The surface that the binder covered on the Streptococcus phage head closure protein had a nonpolar side and a polar side. On the first, the target's N-terminal segment lay near a loop bearing phenylalanines. On the second, strands and an adjoining loop presented a histidine, an arginine and backbone groups available for hydrogen bonding.

Target sequence: MAKIILPAEFNQLVEFGTIESVEDENTGINYAEFKSLFTLHAKTVRRSLYQTYQAEQAGLSDTKNIVIRHNAKVIDTLKCKMAGSVYDIVMVDSDDGFGFNRYDSLTLRKNKKIGA

Starting binder, a 70-residue minibinder: SNFTKEDRELILFVKEYVWDQYGYIVNPKDKELMSLILEFVEDAKQGKSEKELQKVMDKIVAVVKRRLNQ

Predicted complex (target, then binder):
């Protein structure tokens, strides 16, 4: 029996895009803004105690993980916006699954320059 | 005519997959596409292998790609 991860687990919408310079129409001053290119469904992931320890040893204690269905458009030069915050994609780790049952794990670090 | 909870979850899986991959919103009135989606759902409920399910998904994707080119 094929094991499909159900949509209820992929309940977080995540926008993927770039940071672009935008001119404020009222002031003429340029500022950096997140430009959304596409949106995917994602699963938020809690780290175990061991995974937390491993992340700390790797200098990734300030990051979090999400899972998406494999998507070749998602590369680590993109930014993503989730729940009102913009994140850098530190790492994309694709599993060895097949077709519709292949997943990517993303390691995200909050982008302090754009989000709070 | 009502789908079970399991049917709805599997239909939603296909809809989300098609959106994630292609940015395409499934039209429930598209009989060709819906027939294939329901075939996937039924095959999944019957416990068919991942490779058998992928064959049906490939047909779904082929239809979606045709719709995007129209």
């Amino acid at each position: 029996m094929a094991k499909i991860i159900l949509p209820a687990e992929f309940n977080q919408l995540v926008e993927f895009g770039t940071i672009e310079s935008v001119e404020d129409e009222n002031t003429g001053i340029n500022y950096a803004e997140f430009k959304s290119l596409f949106t995917l469904h994602a699963k938020t992931v809690r780290r175990s105690l061991y995974q937390t320890y491993q992340a700390e040893q790797a200098g990734l204690s300030d990051t979090k993980n999400i899972v998406i269905r494999h998507n070749a458009k998602v590369i680590d030069t993109l930014k993503c916006k989730m729940a009102g915050s913009v994140y850098d994609i530190v790492m994309v780790d694709s599993d060895d699954g097949f077709g519709f049952n292949r997943y990517d794990s993303l390691t995200l670090r909050k982008n302090k320059k754009i989000g709070a | 005519s009502n789908f079970t909870k399991e049917d709805r979850e599997l239909i939603l899986f296909v809809k989300e997959y098609v959106w994630d991959q292609y940015g395409y919103i499934v039209n429930p009135k598209d009989k060709e596409l819906m027939s294939l989606i329901l075939e996937f759902v039924e095959d999944a409920k019957q416990g068919k292998s991942e490779k058998e399910l992928q064959k049906v998904m490939d047909k779904i994707v082929a239809v979606v790609k045709r719709r995007l080119n129209q």

All structures and binding effects described here were predicted by computation, and none was measured in a laboratory.

The binder's first helix spanned both sides, with Phe13 against the target's Ile4, Pro7 and Phe100, and with Glu16 and Asp20 against the target's His41 and Arg69. Its second and third helices added further packing around target Phe100. Each design below was made from, and compared with, the baseline, meaning the best design up to that point.

## Design 1: Trp19

W19Y was predicted to be damaging. In helix 1 of the binder, Trp19 had packed on target His41 and formed a hydrogen bond to the backbone of target Thr39. Tyrosine retained the packing but not the bond, probably because its hydroxyl could not occupy the place of the indole NH. The starting sequence remained the baseline.

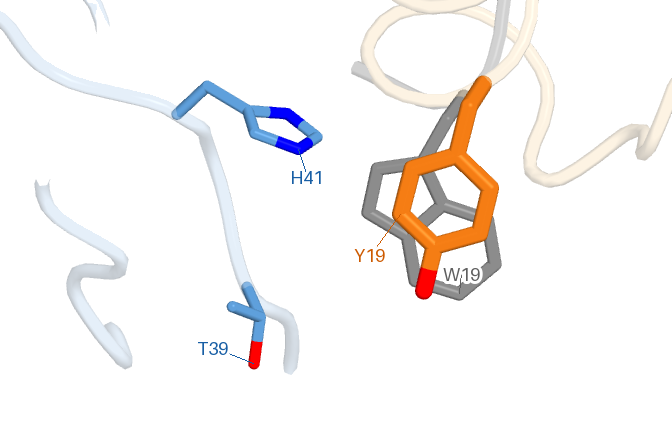
W19Y beside target Thr39 and His41, with the old side chain in gray, the new one in orange and target residues in blue. Throughout, dashed lines are the polar contacts of just the one model drawn; the text counts only contacts that most of the models share.

## Design 2: Gly47

With G47V, predicted affinity was lower, and glycine was kept. This residue, in a binder loop, had only grazed the target's Met1, whereas valine packed against it. The added contact does not explain the loss. Glycine can adopt backbone angles that a β-branched residue resists, so the cost may have arisen within the loop.

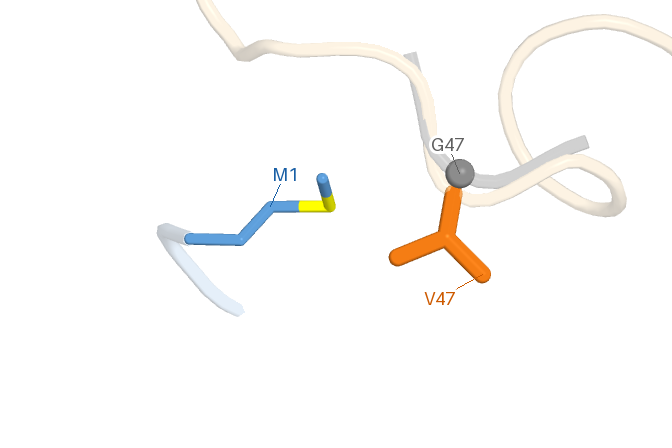
G47V next to the target's Met1.

## Design 3: Asp20 and Gln21

D20E+Q21N produced a large predicted loss, and neither substitution was retained. The variant had no reliable binding pose. In helix 1, Asp20 had packed on target Leu40 and His41, hydrogen-bonded to the side chain and backbone of His41, and formed a salt bridge with Arg69, while its own backbone bonded to target Asn71. Binder Gln21 had bonded to the backbone of target His70. Lengthening one side chain while shortening the other may have put this network out of register, although their separate effects were unresolved.

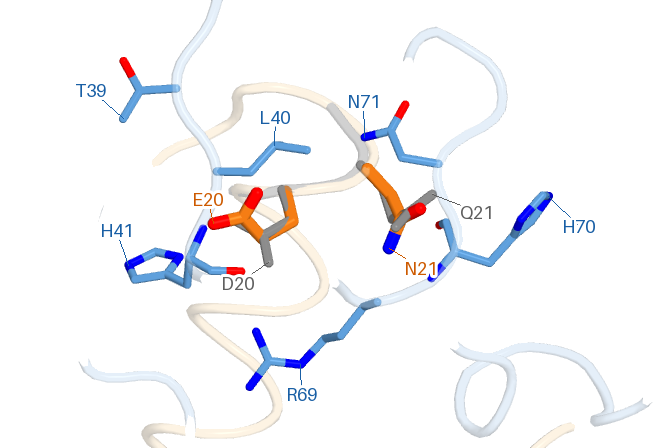
D20E+Q21N laid onto the baseline pose, with target residues including His41, Arg69, His70 and Asn71.

## Design 4: Phe13

F13L was computed to be strongly unfavorable and was discarded. From helix 1, Phe13 had joined the target's Ile4, Pro7 and Phe100 into one nonpolar cluster. With leucine, the binder could not be placed with confidence. Since leucine is also hydrophobic, the size and flat shape of the ring probably mattered.

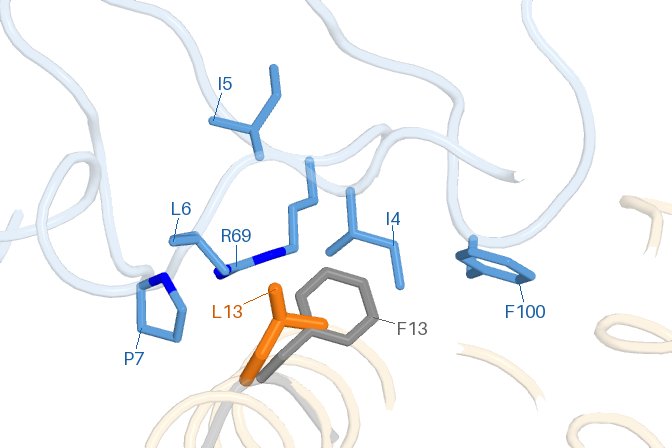
F13L superimposed on the baseline pose near target Ile4, Pro7 and Phe100.

## Design 5: Phe13

The predicted effect of F13Q was sharply negative, and Phe13 stayed. No dependable pose emerged. Glutamine lacked the ring that had rested on target Ile4, Pro7 and Phe100, and its amide would presumably have been costly to strip of water among such nonpolar neighbors.

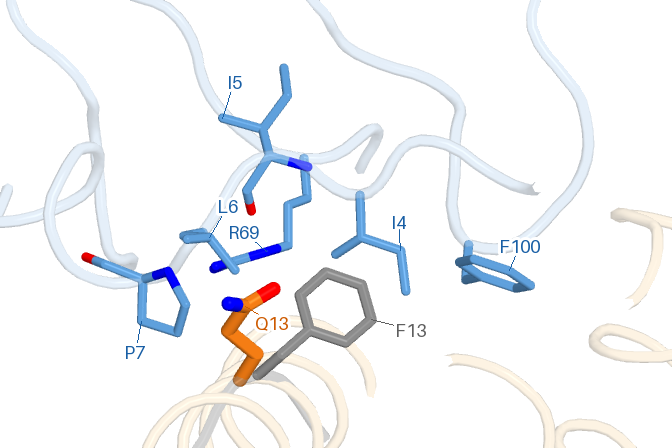
F13Q overlaid on the baseline pose, with the target's Ile4, Pro7 and Phe100.

## Design 6: Phe13 and Glu16

For F13L+E16K, predicted affinity was much lower, leaving the baseline unchanged. The binding arrangement was again uncertain. Glu16, in helix 1, had packed on target His41 and paired with target Arg69, which a lysine would be expected to repel. However, F13L alone had already caused a large predicted loss, so the cost of reversing the charge could not be judged.

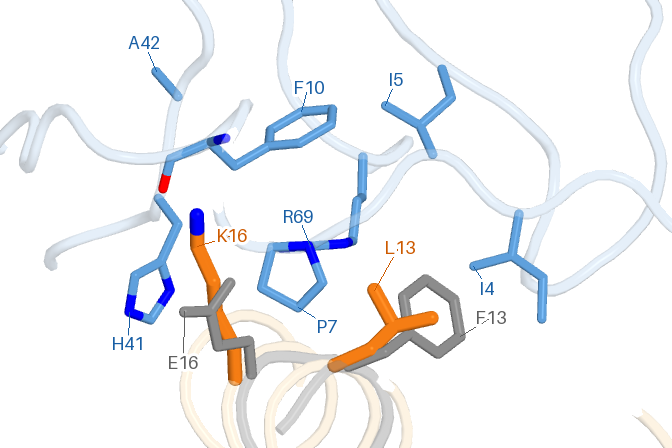
F13L+E16K placed on the baseline pose among target Ile4, Pro7, His41 and Arg69.

## Design 7: Phe40

F40K was predicted to be severely damaging and was dropped. Phe40, in the binder's second helix, had packed on target Ile4 and Phe100. The lysine variant gave no trustworthy pose, plausibly because it brought a charge to the edge of the nonpolar cluster.

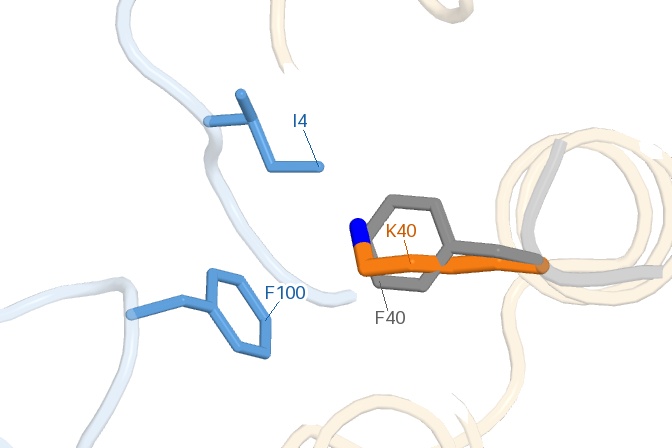
F40K laid onto the baseline pose beside target Ile4 and Phe100.

## Design 8: Glu50

A large predicted loss followed E50R, which was not adopted. In helix 3, Glu50 had packed against and hydrogen-bonded to target Asn101. Arginine is longer, opposite in charge and a hydrogen-bond donor where glutamate is an acceptor. Any of these differences could have contributed, but the pose was too uncertain to distinguish them.

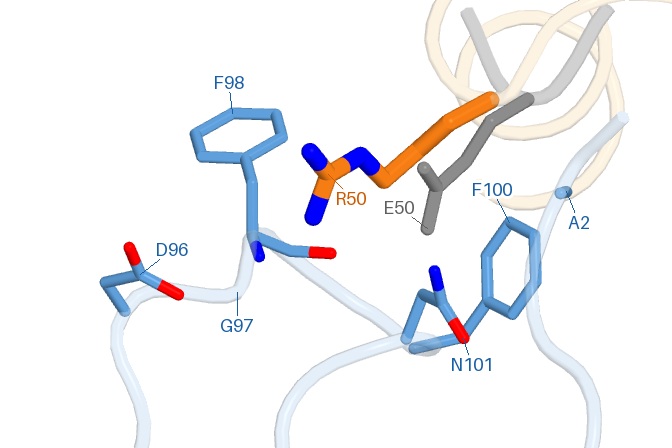
E50R with target residues including Ala2, Phe98, Phe100 and Asn101.

## Design 9: Glu16 and Asp20

E16T+D20E was computed to be unfavorable, and both original residues were kept. Thr16 scarcely reached target His41 and Arg69, and the salt bridge made by Glu16 was gone. Glu20 preserved the hydrogen bonds and salt bridge of Asp20 and still packed on target Leu40, though no longer on His41. Binder Trp19 also lost its contacts with target Thr39 and His41. The polar side therefore seemed to respond as a unit, and the loss could not be assigned to either substitution.

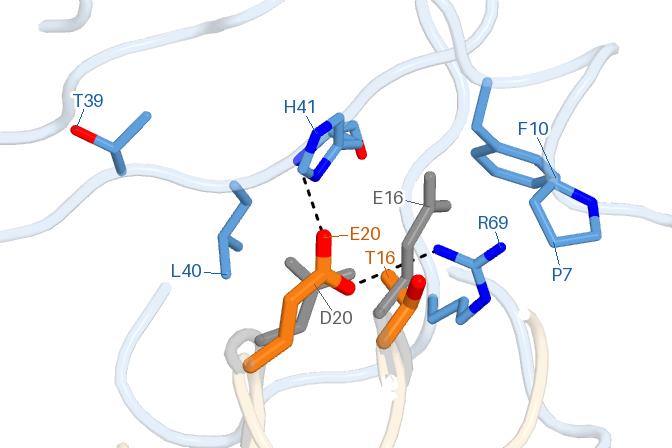
E16T+D20E near the target's Thr39, Leu40, His41 and Arg69.

## Design 10: Phe40

Predicted affinity fell steeply with F40N, and the baseline stood. No convincing pose was obtained once asparagine replaced the ring that had touched target Ile4 and Phe100. Asparagine is uncharged, so polarity was a likelier common cause with F40K than charge alone. Its weak preference for helices may have added to the cost.

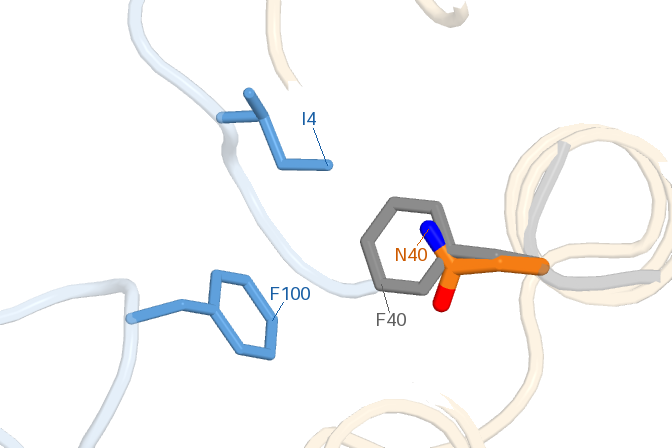
F40N superimposed on the baseline pose, with target Ile4 and Phe100.

## Design 11: Phe40

F40V was predicted to be tolerated, with no clear change, and was not carried forward. Valine made no persistent contact with the target, giving up the packing on Ile4 and Phe100, and binder Gln54 lost its contact with target Phe98. The direct contacts of Phe40 thus appeared dispensable. Nonpolar character seemed more important, perhaps for holding the binder's own helices together.

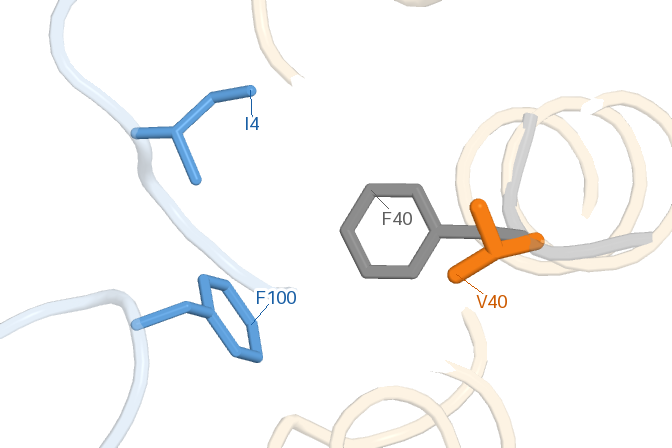
F40V alongside Ile4 and Phe100 of the target.

## Design 12: Phe40

The predicted effect of F40Y was negative, so phenylalanine remained. Tyrosine still packed on target Phe100 but no longer on Ile4. Because valine had lost both contacts without a predicted penalty, the added hydroxyl was the more likely cause. All the polar replacements at this position had fared worse than the nonpolar one.

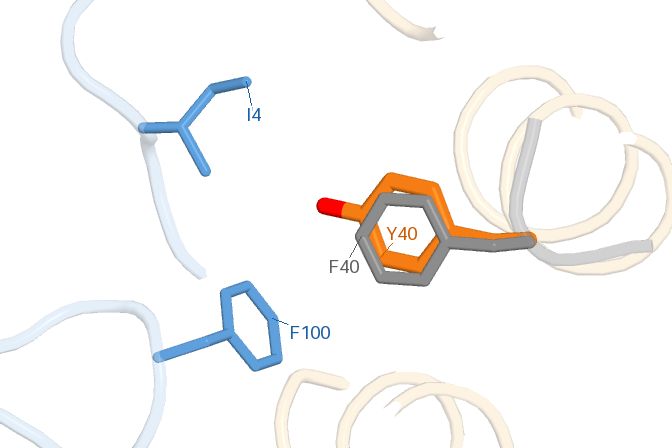
F40Y and the target's Ile4 and Phe100.

## Design 13: Leu12

L12Q left predicted affinity about the same, and the baseline did not change. Leucine and glutamine both packed on target Pro7 from helix 1. Glutamine could presumably offer its methylene groups to the proline while leaving its amide in water, an option apparently unavailable at neighboring position 13.

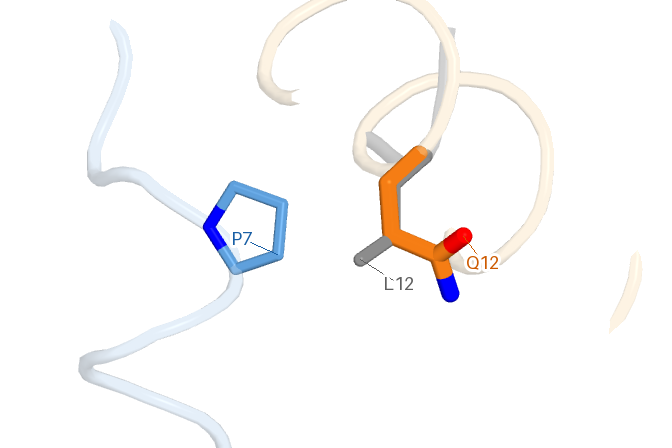
L12Q beside target Pro7.

## Design 14: Phe13

F13Y gave a predicted loss and was set aside. The ring still packed on target Ile4, Pro7 and Phe100, but helix 3 changed its contacts. Binder Glu50 lost its hydrogen bond to target Asn101, and binder Gln54 exchanged packing on target Phe98 for Gly99. Accommodating the hydroxyl may have disturbed the fit around this loop. The penalty was smaller than for leucine or glutamine, consistent with a preference for an aromatic ring.

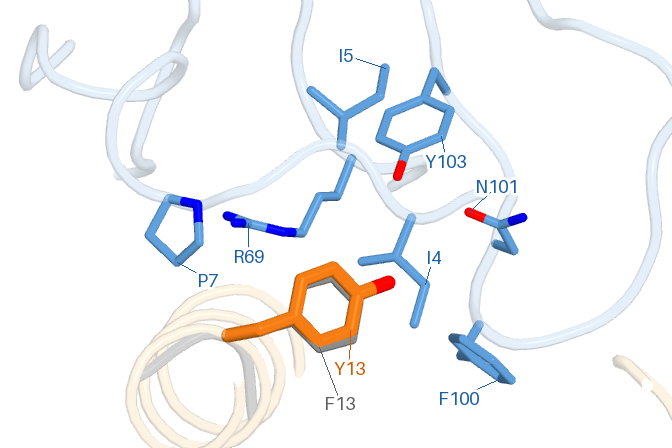
F13Y among target residues including Ile4, Pro7, Phe100 and Asn101.

## Design 15: Glu50

E50D was predicted to be advantageous and became the new baseline. Aspartate kept the hydrogen bond to target Asn101, although the packing that glutamate had made on that residue disappeared. These contacts do not account for the gain. One possibility is that the shorter side chain held the same carboxylate in place with less flexibility to surrender on binding.

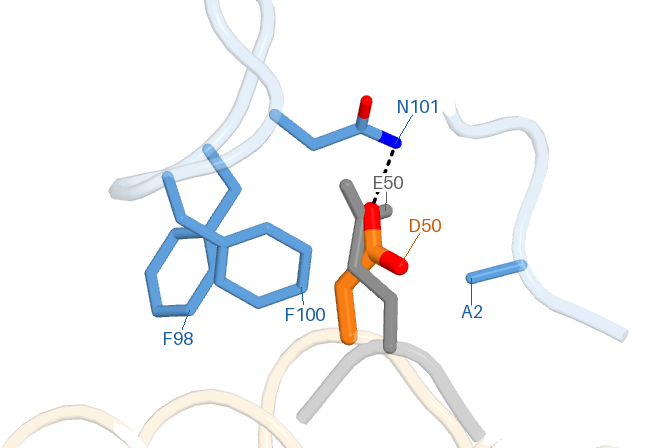
E50D with the target's Ala2, Phe98, Phe100 and Asn101.

## Design 16: Leu12 and Val61

With L12V+V61A, predicted affinity was higher, and both substitutions joined E50D in the baseline. Val12 packed on target Pro7 as leucine had. Position 61, in helix 3, had no lasting contact with the target as either valine or alanine. Alanine favors helices more than valine does and may have steadied the binder, but the contacts offered no explanation, and neither substitution was tested alone.

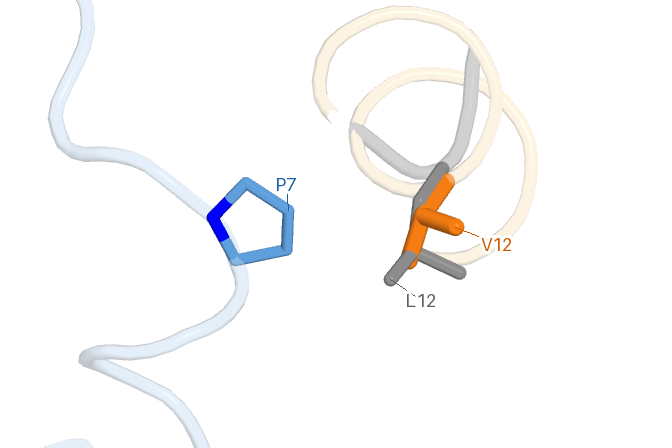
The L12V substitution next to target Pro7.

## Design 17: Leu53

L53T brought a predicted gain and was added to the baseline. Threonine, like leucine, packed on target Phe100 from helix 3, and new contacts appeared elsewhere. Binder Tyr17 packed on target Arg69, binder Ala44 packed on target Met1, and binder Gly47 formed a backbone-to-backbone hydrogen bond with Met1. The smaller side chain may have let the binder settle closer to the target's N-terminus.

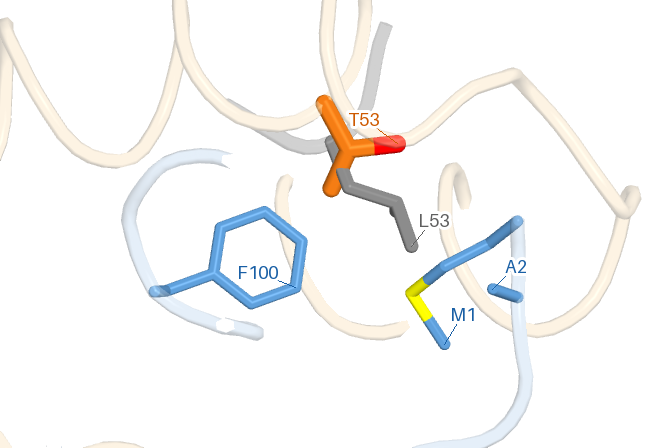
L53T near Met1, Ala2 and Phe100 of the target.

## Design 18: Glu9

E9Y was computed to be neutral and was not retained. In the baseline, Glu9 of helix 1 only brushed target Leu6 and Pro7. Tyrosine packed on both and on Ile4, but binder Phe13 lost its contact with Pro7. The new ring may simply have traded one source of packing for another.

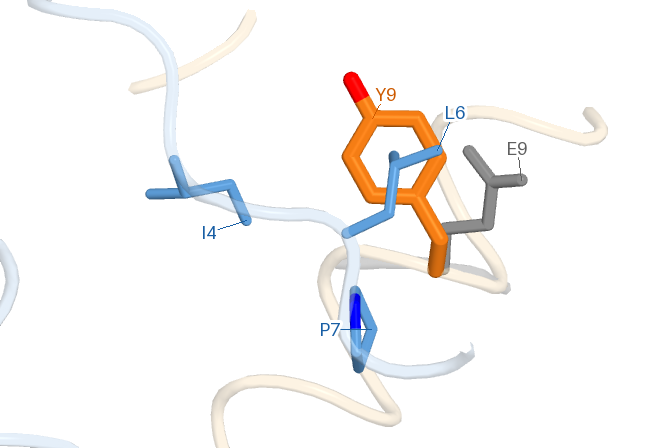
E9Y with target Ile4, Leu6 and Pro7.

## What the predictions favored

The best design was design 17, which carried L12V+E50D+L53T+V61A. Its predicted affinity was much higher than that of the starting binder, and its interface was modelled with confidence.

Final binder sequence: SNFTKEDRELIVFVKEYVWDQYGYIVNPKDKELMSLILEFVEDAKQGKSDKETQKVMDKIAAVVKRRLNQ

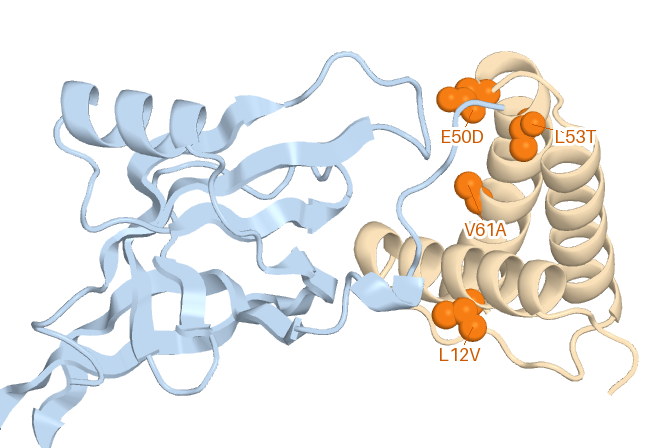
The final complex, with the target in pale blue, the binder in pale orange and the side chains that differ from the start as orange spheres.

On the nonpolar side, the predictions favored phenylalanine at binder position 13, against target Ile4, Pro7 and Phe100. Binder Tyr17, Phe40, Thr53, Gln54 and Met57 also packed around Phe100 in the final model. Position 40 needed a nonpolar side chain, though not necessarily an aromatic one, while position 12 was more permissive.

On the polar side, they favored keeping binder Trp19 for its hydrogen bond to the target Thr39 backbone, the acidic Glu16 and Asp20 against target His41 and Arg69, and Gln21 against the target His70 backbone. The evidence for positions 16, 20 and 21 came only from combined substitutions.

Near the target's N-terminus and phenylalanine loop, compact residues were preferred: glycine at binder position 47, aspartate at 50 and threonine at 53. In the final model, binder Gly47 and Lys48 bonded backbone to backbone with target Met1, while Asp50 bonded to target Asn101 and the Ala2 backbone and packed on Phe98 and Phe100.

The predictions argued against polar groups at binder positions 13 and 40, even a hydroxyl on the existing ring, and against leucine at 13, tyrosine at 19, valine at 47 and arginine at 50. Extra packing from a larger side chain was not in itself enough to raise predicted affinity.